Client: My target is a rhodanese-like domain-containing protein from the Asgard archaea. Where is the site for my 90-residue minibinder?

Target: MSWLIEIISREDLWSKIEKGDKFKLLDVRDTPDYKREHIVGALHVLIAKMDKKNLKKLLSEDDLIITYSKDVDCPASGIAAVKLQNLGYKNVLRYRGGWQEWKNSNLPTE

Starting binder: DNLIFLEDEVLKKLYEKYKEYLSEAALKELAELYRLYKKGIKFEVTVKKGKGYTILRLWVKGKTKAEIHFPSEKVAEIFGLLVDRIVKLQ

Backbone model:
Amino acid sequence: MSWLIEIISREDLWSKIEKGDKFKLLDVRDTPDYKREHIVGALHVLIAKMDKKNLKKLLSEDDLIITYSKDVDCPASGIAAVKLQNLGYKNVLRYRGGWQEWKNSNLPTE
Amino acid sequence: DNLIFLEDEVLKKLYEKYKEYLSEAALKELAELYRLYKKGIKFEVTVKKGKGYTILRLWVKGKTKAEIHFPSEKVAEIFGLLVDRIVKLQ
Repeated sequence: MSWLIEIISREDLWSKIEKGDKFKLLDVRDTPDYKREHIVGALHVLIAKMDKKNLKKLLSEDDLIITYSKDVDCPASGIAAVKLQNLGYKNVLRYRGGWQEWKNSNLPTE
Repeated sequence: DNLIFLEDEVLKKLYEKYKEYLSEAALKELAELYRLYKKGIKFEVTVKKGKGYTILRLWVKGKTKAEIHFPSEKVAEIFGLLVDRIVKLQ
């Protein structure tokens, strides 16, 4: 089965954060990387632990969900987006630039 | 809806021959690429292959707008035939 994954740019992600838009931002990097520093407001979800039971604690099926990973060459955020769609989450975007692009742009982190 | 309004005879024949092998996601993206062509919006398509994945990326104005993740190289090749025709029409 093929999956269509729409891409959100750094600028549009920042615009959503700046405007206070309602969405869920998922960091799918390894735990040490997330704990060290992550995009402001990001929730941590390991791909290996993505299942309906764990995700229902964090997400509603109607949520706008945005995934990101390490950098532009890392496939993890795309893999996560596909897995979310397979689990019934309909509104999933991929921030392909990821942590590295965000950090290099000096945008807010926590 | 899987219907694509197609004016090009070659593209129409490829579509009718291969549409049953394509997922709803692939057909939706094909329809979007055709709409971009009809609006005169230039786009580029690249393919990236890696361990366990094949991805087609749609580029407009130097930025990635969307990706299709394919379950197999064969499905990606079929989709590529249709897209290649659209690219040639540009």

Consultant: The site runs along the target's N-terminal strand and flanking residues, M1 to I7. It also takes in S9, E11, a helical surface of P75, G78, I79 and V82, and the basic pair R94 and R96. Every structure and binding outcome here is computed, with no measurement behind it.

Client: What does H69Y, in the binder's third strand, do?

Consultant: It is predicted to strengthen binding greatly and becomes the running best. The starting binder cannot be placed reliably on the target. In the mutant, Y69 pairs its backbone with target W3, lies against W3, I5, G78 and V82, and hydrogen-bonds to R94. Tyrosine plausibly suits this hydrophobic patch with a polar rim by offering both a ring and a hydroxyl.

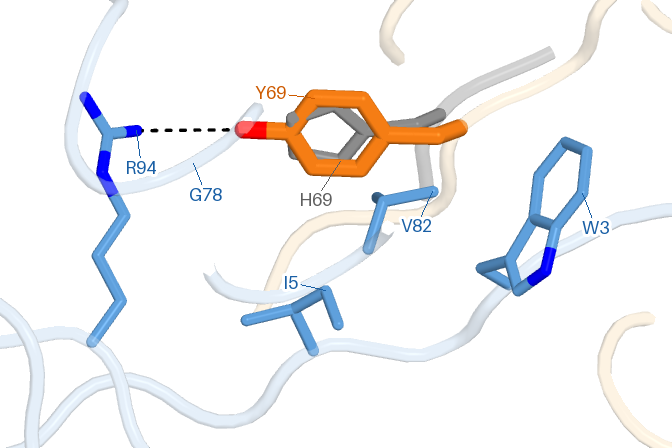
H69Y, with the old side chain in gray, the new in orange, and target W3, I5, G78, V82 and R94 in blue. Here and below, any dashes link polar atoms that lie close in one sampled model; the text goes by what most predictions agree on, which may be fewer bonds.

Client: And P71D, in the loop after that strand?

Consultant: The calculation favors it, so it is carried forward. Proline rests against target M1 and W3; aspartate keeps those contacts and adds hydrogen bonding to the M1 backbone, including through its own main chain. Proline lacks an amide hydrogen, so replacing it may let the strand pairing extend.

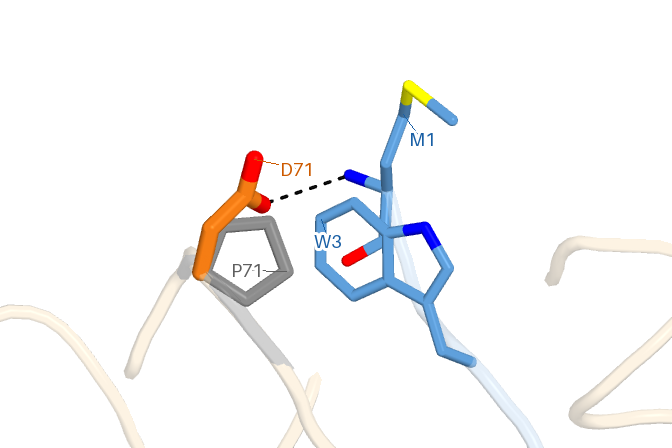
P71D beside target M1 and W3.

Client: What about E32R in the second helix together with K63R in the third strand?

Consultant: The pair is strongly favored by the calculation, and both join the running best. Neither original residue holds a steady target contact, whereas R32 forms a salt bridge with target E6, and R63 with target E11. Charge complementarity probably helps, though neither mutation can be credited alone.

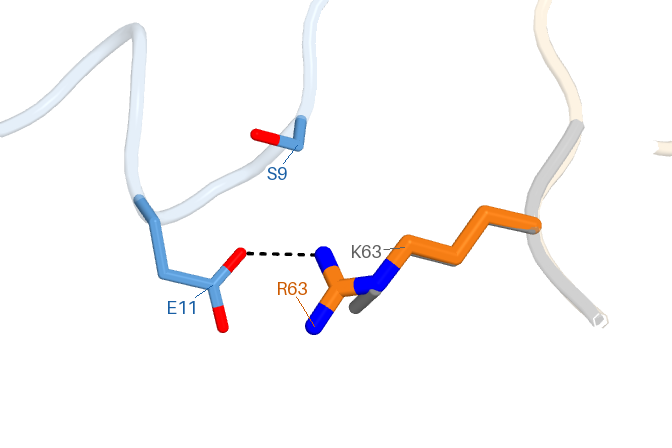
K63R with target S9 and E11.

Client: How does E29F, also in the second helix, fare?

Consultant: Binding is predicted to strengthen, and F29 is kept. Both side chains touch target L4, but phenylalanine is presumably the better partner for a leucine. Binder K51 also gains contact with target P75 and I79, and binder Y53 with V82. The salt bridge from binder E67 to target R94 drops out in this comparison, although it otherwise appears in this design's predicted interface.

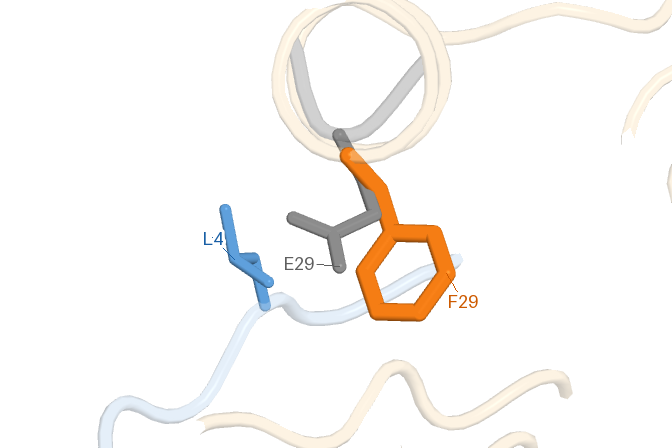
E29F next to target L4.

Client: Suppose the third strand takes T64A and K65R.

Consultant: Predicted binding is about the same, so the running best stands. T64 sits against target I7, while alanine only grazes I7 and R96. Position 65 hydrogen-bonds to I7 through its backbone, which either residue can supply.

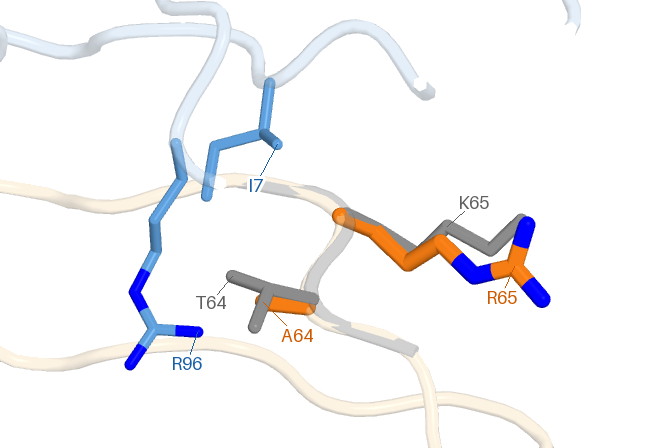
T64A and K65R near target I7 and R96.

Client: What happens with E67K, midway along that strand?

Consultant: It is heavily disfavored by the calculation and is dropped. E67 pairs with the backbone of target I5, touches I7 and forms a salt bridge with R94. With lysine, no dependable binding arrangement emerges, plausibly because a positive charge now faces the target's arginines.

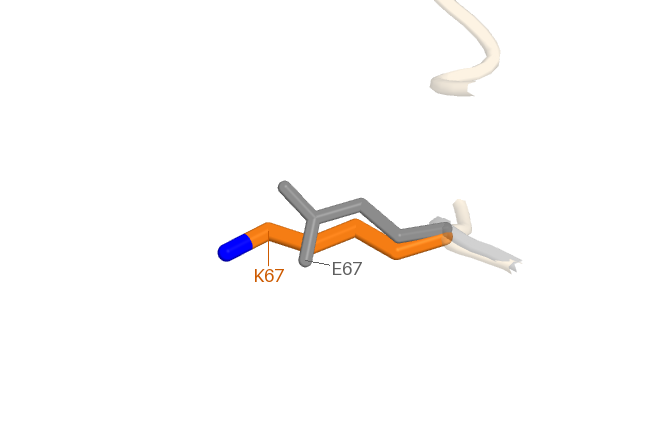
E67K, with the old binder overlaid on the new pose and no target residue near enough to draw.

Client: And its neighbor, A66R?

Consultant: That is predicted to weaken binding, so alanine stays. A66 only brushes target L4 through I7. Arginine contacts L4 and makes a salt bridge with E6, but binder R32 loses its own bridge to E6, and binder K51 leaves target P75 and I79. The arginines may be competing for the same glutamate.

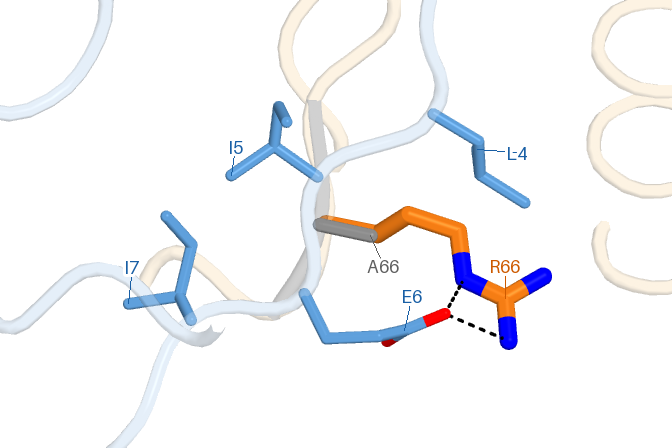
A66R alongside target L4, I5, E6 and I7.

Client: What does I68T do in the same strand?

Consultant: The calculation strongly disfavors it. Isoleucine rests on target S2, while threonine merely skims S2, W3 and L4. Binder K51 loses target P75 and I79, and binder Y53 loses W3. The larger, nonpolar isoleucine may help seat the strand, and it is retained.

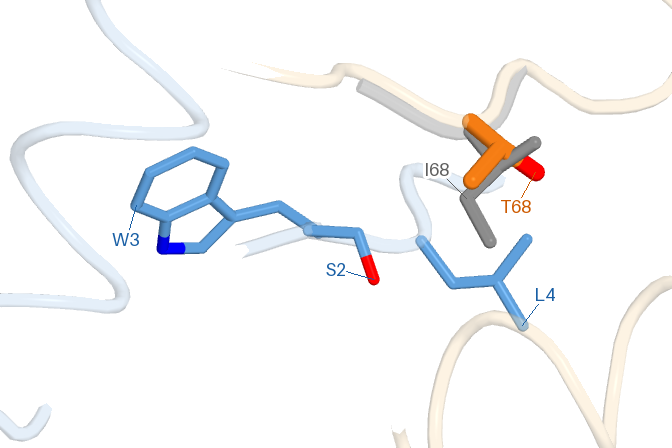
I68T with target S2, W3 and L4.

Client: How about T64V on its own?

Consultant: Predicted binding hardly shifts, and T64 remains. Valine reduces the contact with target I7 to a light touch on I7 and R96, and binder R57 comes away from R96. The threonine hydroxyl seems dispensable.

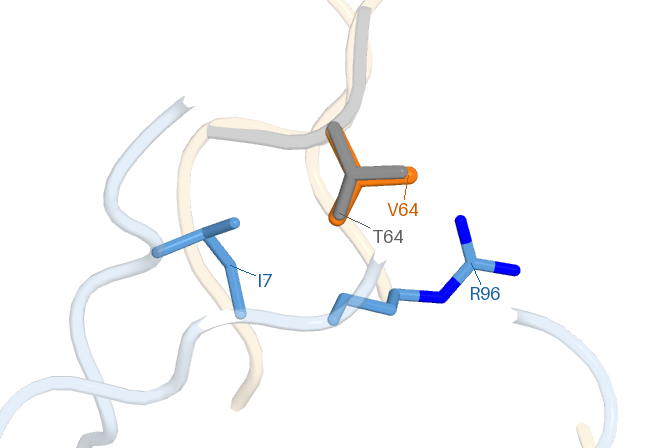
T64V near target I7 and R96.

Client: What is the outcome for E67M?

Consultant: It is predicted to weaken binding sharply and is set aside. Methionine preserves the backbone bond to target I5 and the contact with I7, but cannot form the salt bridge to R94. Elsewhere, binder K28, K51 and Y53 lose target L4, P75 and V82, respectively.

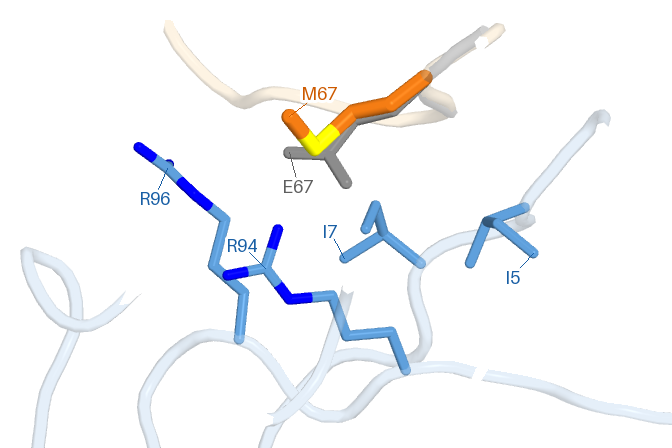
E67M among target I5, I7, R94 and R96.

Client: And E67I?

Consultant: This mutant is also strongly disfavored by the calculation. Isoleucine generally suits strands and keeps the target I5 and I7 contacts, yet the R94 bridge goes, as do those contacts binder K28 makes with L4 and K51 with P75 and I79. Lysine, methionine and isoleucine all remove the negative charge, which suggests that the charge is what matters. E67 stays.

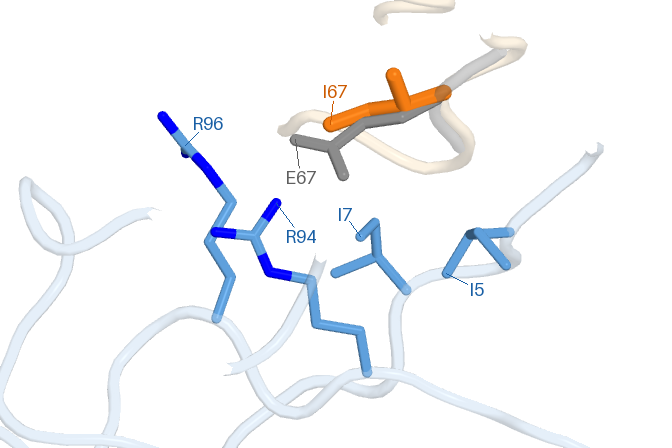
E67I among target I5, I7, R94 and R96.

Client: What does I68H give?

Consultant: Much weaker predicted binding, so it is not kept. Where isoleucine contacts target S2, histidine hydrogen-bonds to S2 and also lies against W3 and L4. Those local gains do not explain the result, though binder K28 loses target L4, and K51 loses P75 and I79. As with threonine, a more polar residue may seat the strand less well.

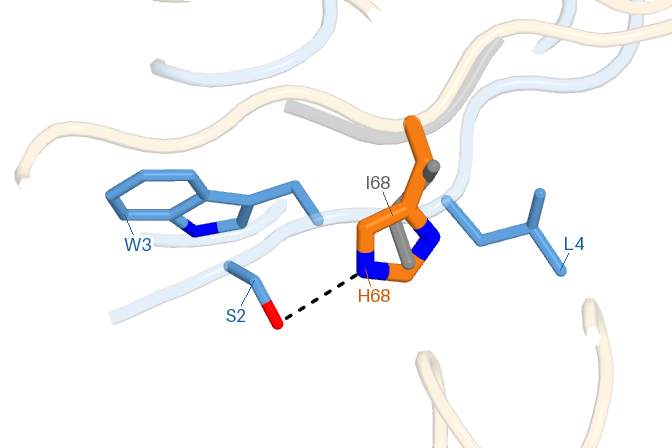
I68H with target S2, W3 and L4.

Client: What about Y53F in the second strand, combined with K65I?

Consultant: The calculation is indifferent, and neither is carried forward. F53 touches target W3 and V82 as tyrosine does, and I65 keeps the backbone bond to target I7. Neither the hydroxyl nor the lysine's charge appears necessary for those contacts.

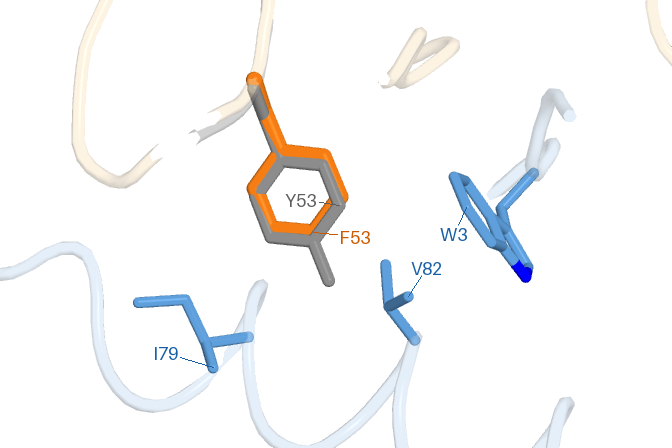
Y53F beside target W3, I79 and V82.

Client: And W59Y, further along the second strand?

Consultant: Predicted binding is essentially unchanged, leaving W59 in place. Tryptophan just reaches target R96, whereas tyrosine hydrogen-bonds to it. A new hydrogen bond may bring little when it replaces bonds to water.

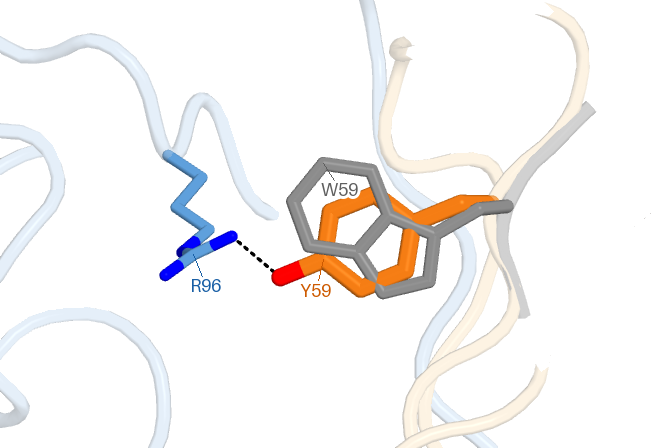
W59Y next to target R96.

Client: How does Y69W compare?

Consultant: It comes out about level in the calculation, so Y69 stays. Tryptophan keeps the backbone pairing and hydrophobic contacts and adds target I79, but gives up the hydrogen bond to R94. Binder Y53 trades target W3 for P75, while K51 loses P75 and I79. The gains and losses may cancel.

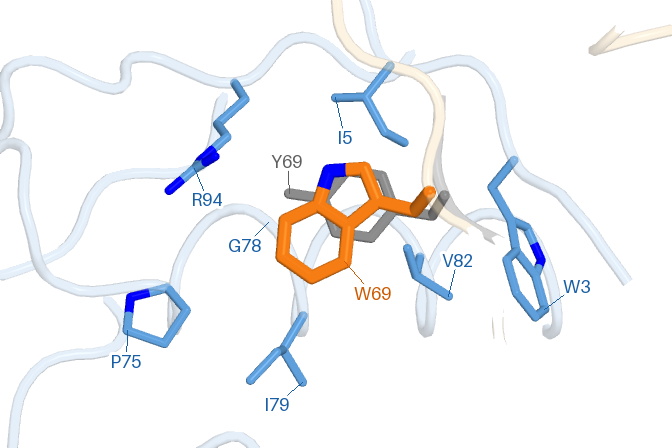
Y69W with target W3, I5, P75, G78, I79, V82 and R94.

Client: What does D71W do in the loop?

Consultant: It is disfavored by the calculation, and D71 is retained. Tryptophan lies against target W3 and V82 but gives up aspartate's hydrogen bonding and packing with M1. Binder Y53 again swaps target W3 for P75, and K51 loses P75 and I79. Proline also lacks the M1 hydrogen bonding, which seems worth more here than hydrophobic bulk.

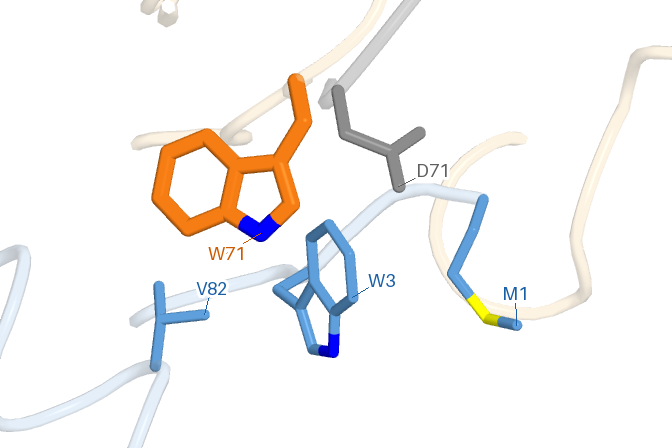
D71W beside target M1, W3 and V82.

Client: Which design stands as the best overall?

Consultant: The one carrying E29F, E32R, K63R, H69Y and P71D, which is predicted to bind far more strongly than the start.

Its sequence: DNLIFLEDEVLKKLYEKYKEYLSEAALKFLARLYRLYKKGIKFEVTVKKGKGYTILRLWVKGRTKAEIYFDSEKVAEIFGLLVDRIVKLQ

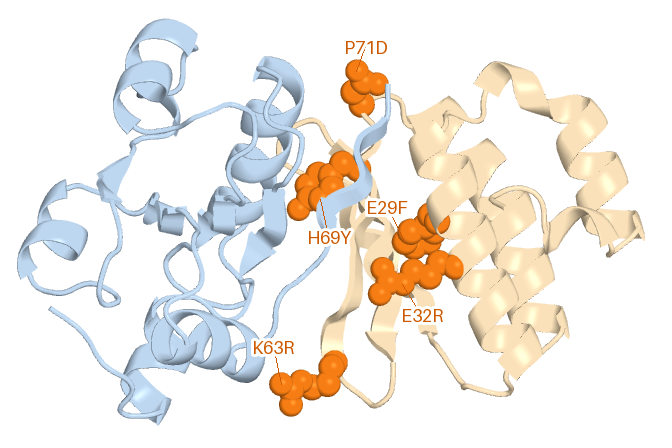
The whole final complex, with the target in pale blue, the binder in pale orange, and side chains that differ from the start as orange spheres.

Client: So what does this target want from a binder?

Consultant: The predictions favor a strand paired with the target's N-terminal segment, with binder positions 65, 67, 69 and 71 bonding to the backbones of I7, I5, W3 and M1. Along it, they favor glutamate at 67 facing target R94, nonpolar isoleucine at 68, a large aromatic such as tyrosine or tryptophan at 69, and aspartate at 71. Around it, they favor phenylalanine at 29 against target L4 and, judged together, arginines at 32 and 63 for target E6 and E11.

Binder positions 53, 59, 64 and 65 tolerate the substitutions tried. The calculation argues against removing the acid at 67, putting threonine or histidine at 68, adding an arginine at 66, or trading the hydrogen bonding at 71 for bulk.